A minibinder for an IclR helix-turn-helix protein

This site asks a binder to cover exposed hydrophobic and aromatic side chains while accommodating the acidic and basic groups that lie between them. Opposite charges sit close together, so a side chain that pairs with one can end up beside a charge of its own sign. The target is an IclR helix-turn-helix domain-containing protein from Sporanaerobacter acetigenes.

Target sequence: MLTDDIIIVKNTTAIGVAKMRQKEPSLLSQGGREMKKITSLKKGIMILKRLSEKPYEMSAIELSNDLGINRSTVHRILNHLIEENLIEQNIENKKYRLGYITHKIGKGYVESREYLEID

The starting design is a 90-residue minibinder: PVLDPNLMKQLMATIKSGDPKKLEQFLEQAAKDFEAAGASPEYINNFIKFTQRQLDEAKRKGLPNTKEMIRIAGRIGDEMRLLMIKIIDN

All structures and binding effects here are computed rather than measured, and may be mistaken.

The starting design engages the target mainly through helix 4. Binder Ile70 rests on target Ile91 and Glu92, while binder Asp78 and Arg81 form salt bridges with target Arg97 and Glu88, respectively. Farther along, binder Met84, Ile85, Ile88 and Asp89 meet the target helix bearing Tyr100, His103, Lys104 and Lys107. Leu3, in the binder's N-terminal loop, also contacts Tyr100. Each mutant is made from, and compared with, the best design so far, called the working design.

Changing binder Ile85 to Arg lowers the ranking. The isoleucine lies against the rings of target Tyr100 and His103, and the mutant has no reliably modelled pose. A long, charged side chain probably suits this aromatic patch less well than a compact hydrocarbon.

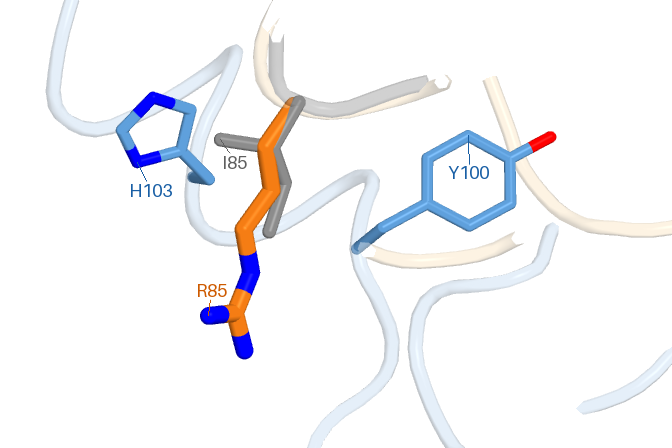
Ile85 to Arg is laid onto the earlier pose, with the old side chain gray, the new one orange, and target Tyr100 and His103 blue. Each close-up shows one of several predicted models, with close polar atoms joined by dashes; a bond that most other predictions lack is treated as absent in the text.

With binder Ile88 changed to Leu, predicted affinity decreases. Ile88 fits against target Tyr100, His103 and Lys104, and its backbone hydrogen-bonds to Lys107. The mutant's placement is uncertain, but since leucine has the same size and similar hydrophobicity, the position of the branch may matter.

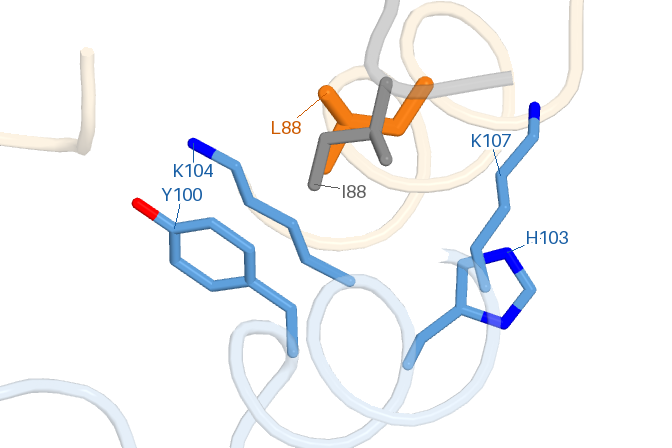
Ile88 to Leu is shown with target Tyr100, His103, Lys104 and Lys107.

Arg71 to Tyr, on binder helix 4, scores below the working design. The arginine only grazes target Glu92, and no dependable pose emerges with tyrosine. Lost attraction to the glutamate is possible, though so light a contact explains little.

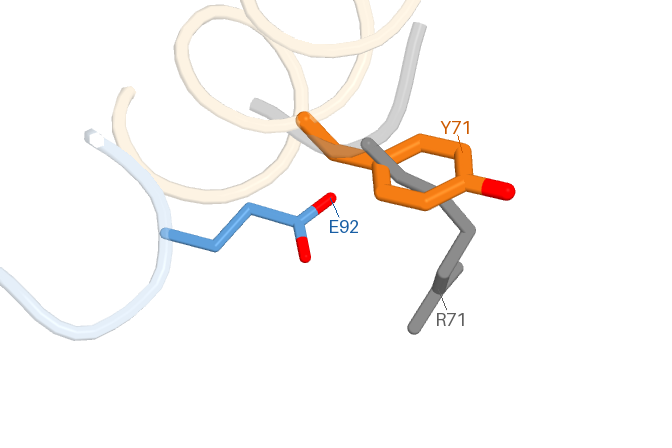
Arg71 to Tyr is shown beside target Glu92.

Val2 to Glu, in the binder's N-terminal loop, leaves the ranking about the same and is not kept. Valine brushes target Asn85, Tyr100 and Ile101, so there may be little to lose. The glutamate's contacts cannot be assigned with confidence.

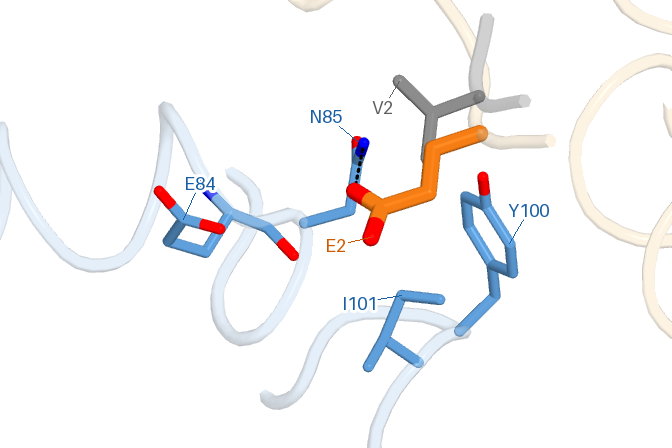
Val2 to Glu appears with target Glu84, Asn85, Tyr100 and Ile101.

The predicted effect of binder Ile88 to Thr is negative. Threonine keeps isoleucine's branch near the backbone but is smaller and more polar, and the resulting complex is uncertain. Taken with the leucine result, this suggests that the patch around target His103 and Lys104 favors both the shape and the nonpolar bulk of isoleucine.

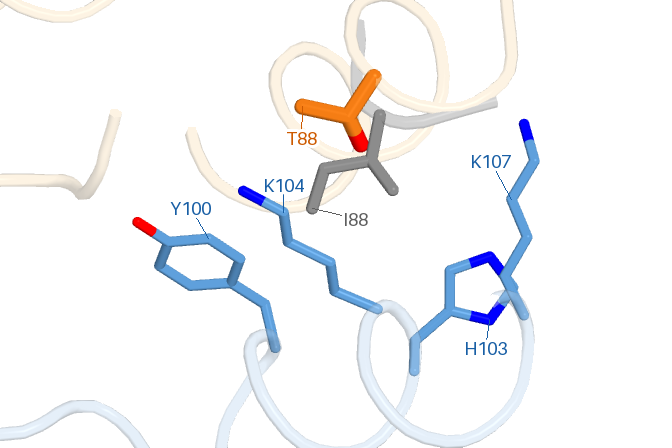
Ile88 to Thr appears with target Tyr100, His103, Lys104 and Lys107.

Asp89 to Gln, near the binder's C terminus, ranks lower. Aspartate sits against target His103 and hydrogen-bonds to it, with a backbone hydrogen bond to Lys107 as well. The mutant cannot be placed reliably, but a longer, neutral amide plausibly fits this basic neighborhood less well than a short carboxylate.

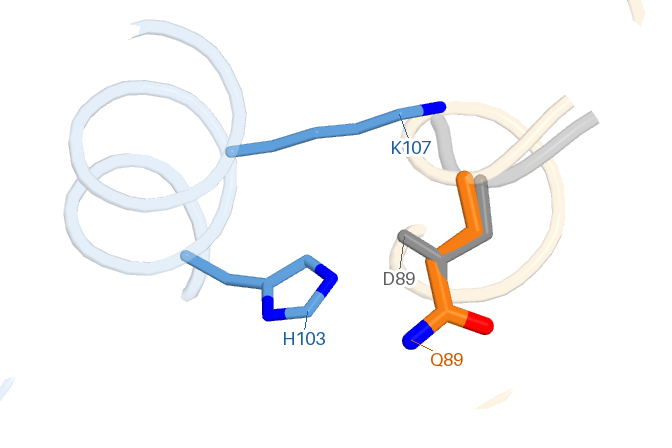
Asp89 to Gln is laid onto the earlier pose beside target His103 and Lys107.

Predicted affinity decreases when Gly74, on binder helix 4, is changed to Leu. Glycine scarcely reaches target Ile91, and leucine gives no trustworthy pose. Although a hydrophobic partner is nearby, the gap may be too narrow for so large a side chain.

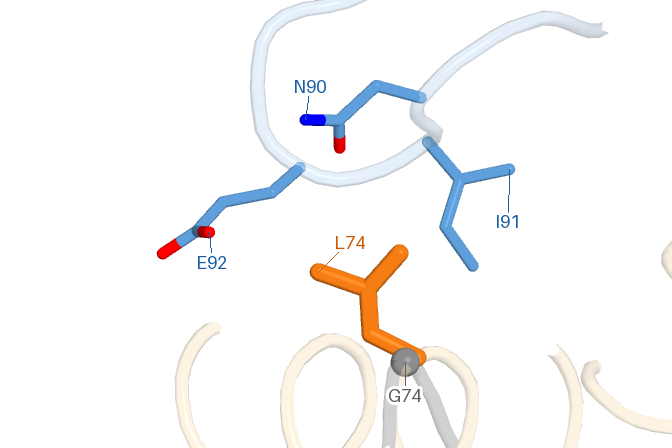
Gly74 to Leu is shown with target Asn90, Ile91 and Glu92.

Binder Arg81 to Gln scores below the working design. Arginine leans on target Glu88 and forms a salt bridge with it, while lying near the like charge of target Arg97. Glutamine removes both the attraction and the repulsion, and with its pose unresolved, a poorer interaction with Glu88 is only a possible cause.

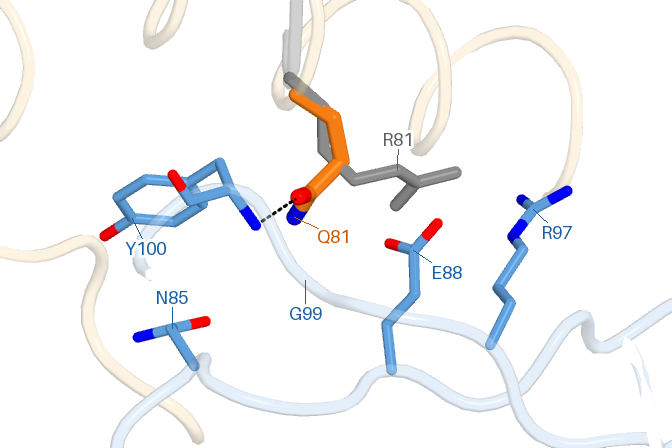
Arg81 to Gln is shown among target Asn85, Glu88, Arg97 and Tyr100.

For binder Met84 to Phe, the predicted effect is negative. Methionine rests on target Tyr100, whereas the mutant has no well-defined placement. A rigid ring may be unable to follow the tyrosine's surface as the flexible thioether chain does.

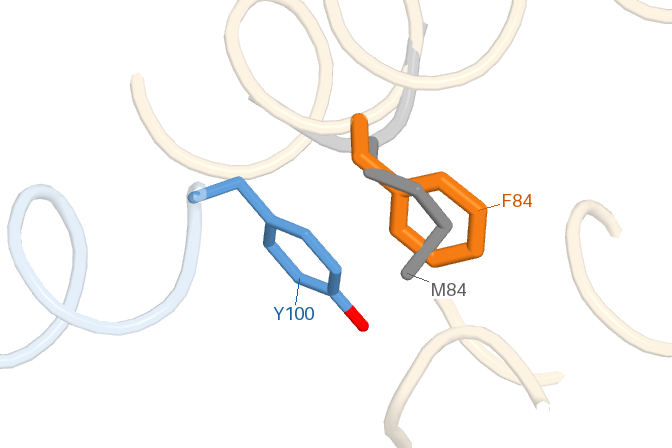
Met84 to Phe appears beside target Tyr100.

Binder Gly74 to Ser ranks higher and becomes the working design. Where glycine only skims target Ile91, serine makes close contact with both Ile91 and Glu92. A small side chain seems to fill the space against this target loop without the crowding that leucine may cause.

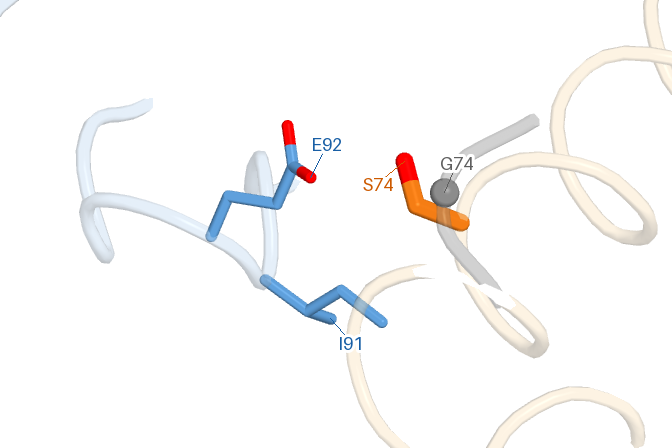
Gly74 to Ser is shown with target Ile91 and Glu92.

Arg60 to Lys, on binder helix 3, scores about level with the working design and is set aside. Neither residue holds a steady contact with the target. The modelled pose shifts, but exchanging one positive side chain for another here appears to matter little.

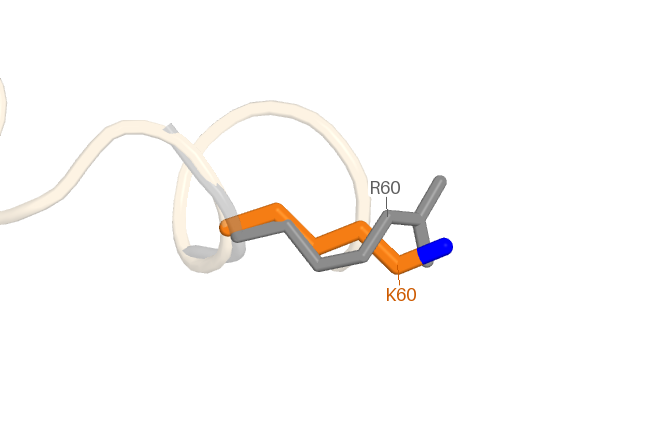
Arg60 to Lys is shown with the old binder laid onto the new pose and no target residue close enough to draw.

Changing binder Asp89 to His sharply decreases predicted affinity. No reliable pose replaces the one in which aspartate bonds to target His103 and, through the backbone, Lys107. Like glutamine, histidine is larger and lacks the negative charge, and either difference could be responsible.

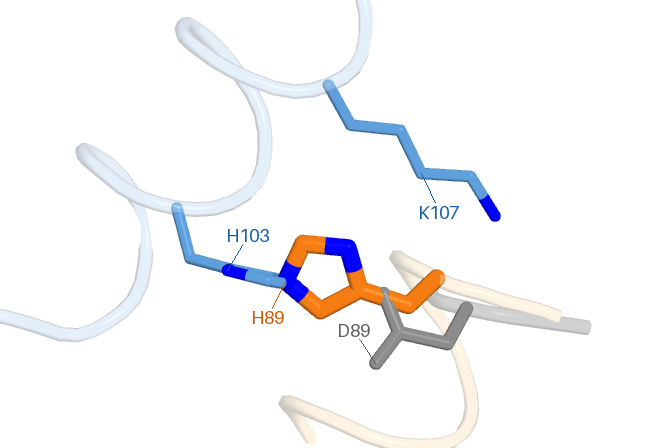
Asp89 to His is laid onto the earlier pose near target His103 and Lys107.

Binder Met84 to Tyr ranks far lower. Methionine's contact with target Tyr100 gives way to an uncertain complex, as it does with phenylalanine. Both results suggest that an aromatic ring fits poorly here, even with another ring opposite it.

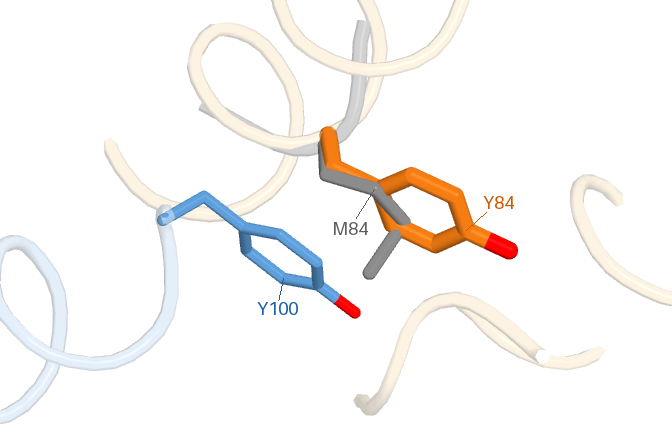
Met84 to Tyr is shown beside target Tyr100.

Predicted affinity is essentially unchanged by binder Arg81 to Asn, so arginine stays. Asparagine trades the salt bridge and packing with target Glu88 for a hydrogen bond, and places no positive charge near target Arg97. These changes may offset each other. Charge therefore seems dispensable, and glutamine's lower ranking may reflect geometry, although that mutant comes from an earlier working design.

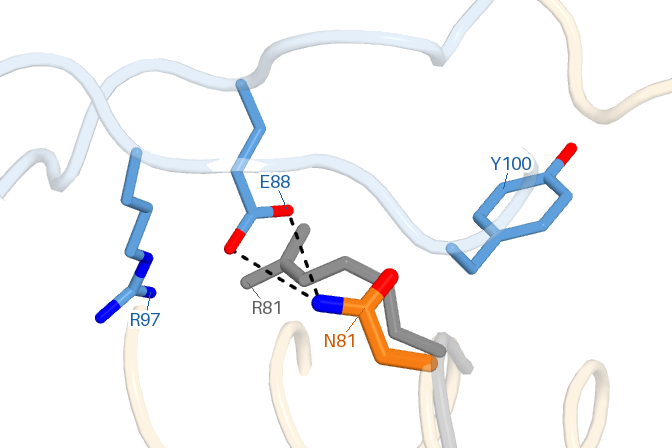
Arg81 to Asn appears with target Glu88, Arg97 and Tyr100.

Lys59 to Val, on binder helix 3, scores above the working design and is carried forward with Ser74. Neither lysine nor valine touches the target consistently, so the contacts do not explain the gain.

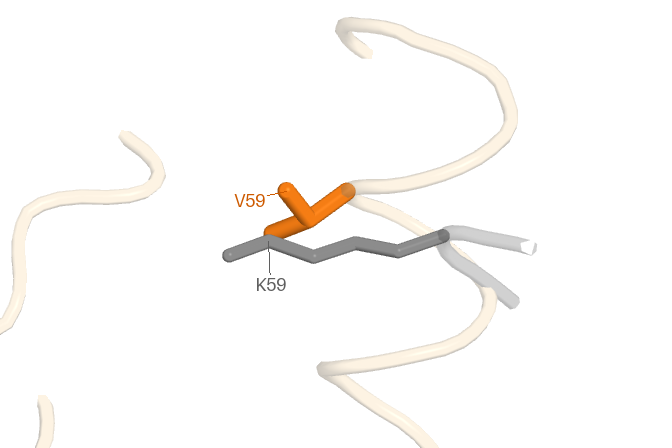
Lys59 to Val is shown with no target residue near enough to draw.

Binder Val2 to Glu, now made alongside Ser74 and Val59, again has a neutral predicted effect and is not kept. Valine lightly touches target Asn85 and Tyr100, while glutamate hydrogen-bonds to Asn85 and rests on Ile101, but also approaches the negative charge of target Glu84. Elsewhere, binder Ile88 gains contact with target Tyr100, and binder Asp78 comes close to the like-charged target Glu88. The added contacts and repulsions may roughly cancel.

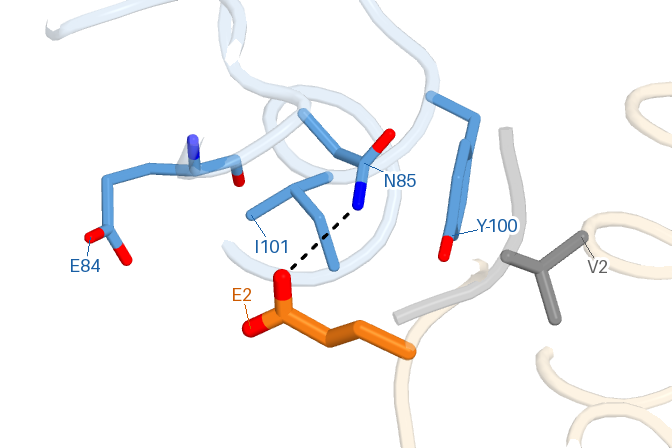
Val2 to Glu is shown with target Glu84, Asn85, Tyr100 and Ile101, with the old binder laid onto the new pose.

Ala39 to Lys, in the binder loop before helix 3, ranks far higher and joins the working design. Neither side chain has a lasting target contact, but the pose shifts. Binder Pro41 and Asn45 now lie against target Tyr100, and Asn45 hydrogen-bonds to target Asn85. The benefit is probably indirect, with the altered loop helping to bring helix 3 against the target.

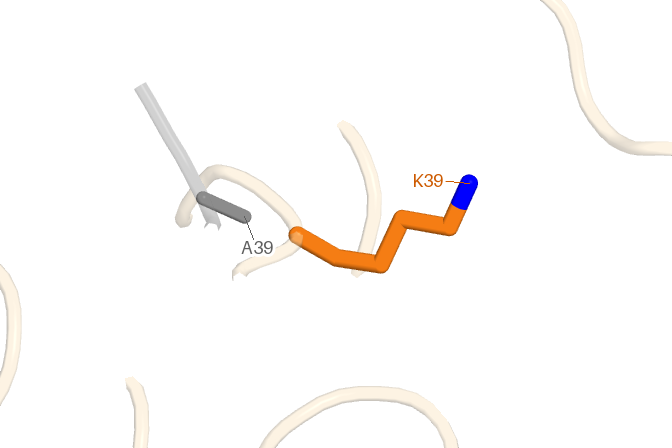
Ala39 to Lys appears with no target residue close enough to draw.

On this working design, binder Asp89 to His scores far below its parent. Here the mutant can be placed, and histidine only brushes target His103 and Lys107, without the hydrogen bonds or close packing seen with aspartate. This supports the idea that a short acidic residue secures the end of helix 4.

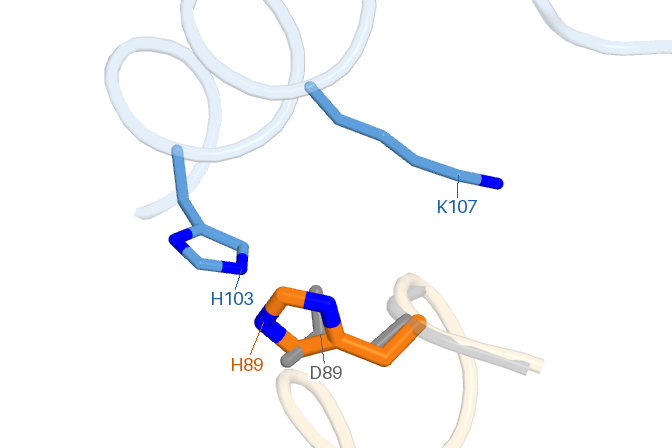
Asp89 to His is shown with target His103 and Lys107, with the old binder laid onto the new pose.

The predicted effect of Leu55 to Arg, on binder helix 3, is strongly negative. Leucine makes only glancing contact with target Ile91, and the mutant yields no dependable pose. That contact hardly accounts for so large a drop, and the new charge may instead disturb the binder's own packing.

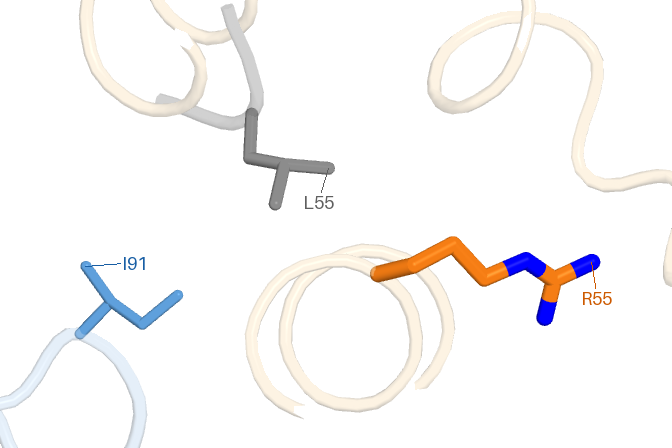
Leu55 to Arg is laid onto the earlier pose beside target Ile91.

The best design overall carries Gly74 to Ser, Lys59 to Val and Ala39 to Lys: PVLDPNLMKQLMATIKSGDPKKLEQFLEQAAKDFEAAGKSPEYINNFIKFTQRQLDEAVRKGLPNTKEMIRIASRIGDEMRLLMIKIIDN

It ranks far higher than the starting design, and its interface is predicted with confidence. Helix 4 still runs across the site, with binder Ser74 now also hydrogen-bonding to target Glu92 and binder Arg71 resting on that same glutamate. Helix 3 supplies another row of contacts. Besides those of Pro41 and Asn45, binder Lys49 hydrogen-bonds to target Asn85 and the backbone of Ile82, binder Gln52 lies against target Ile91, and binder Asp56 forms a salt bridge with target Lys94.

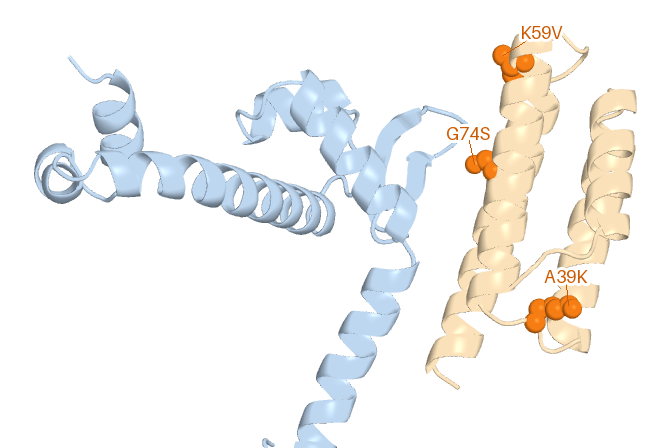
The whole final complex is shown with the target pale blue, the binder pale orange, and side chains that differ from the start as orange spheres.

Against the target helix running from Tyr100 to Lys107, the predictions favor closely fitted nonpolar side chains followed by a short acid: flexible methionine at binder position 84, isoleucine at 85 and 88, and aspartate at 89. Opposite target Ile91 and Glu92, they favor a small serine at 74. Target Glu88 is served about equally by arginine or asparagine at 81. The favored pose also uses binder Ile70, Asp78 and the helix 3 face from Pro41 to Asp56, though none of those contacts is tested by its own substitution. Lys39 and Val59 are favored despite having no steady target contact.

The predictions argue against aromatic rings at binder positions 71 and 84, arginine at 55 or 85, leucine at 74, and glutamine at 81. They also disfavor replacing Asp89 with glutamine or histidine, or Ile88 with threonine or even its close relative leucine.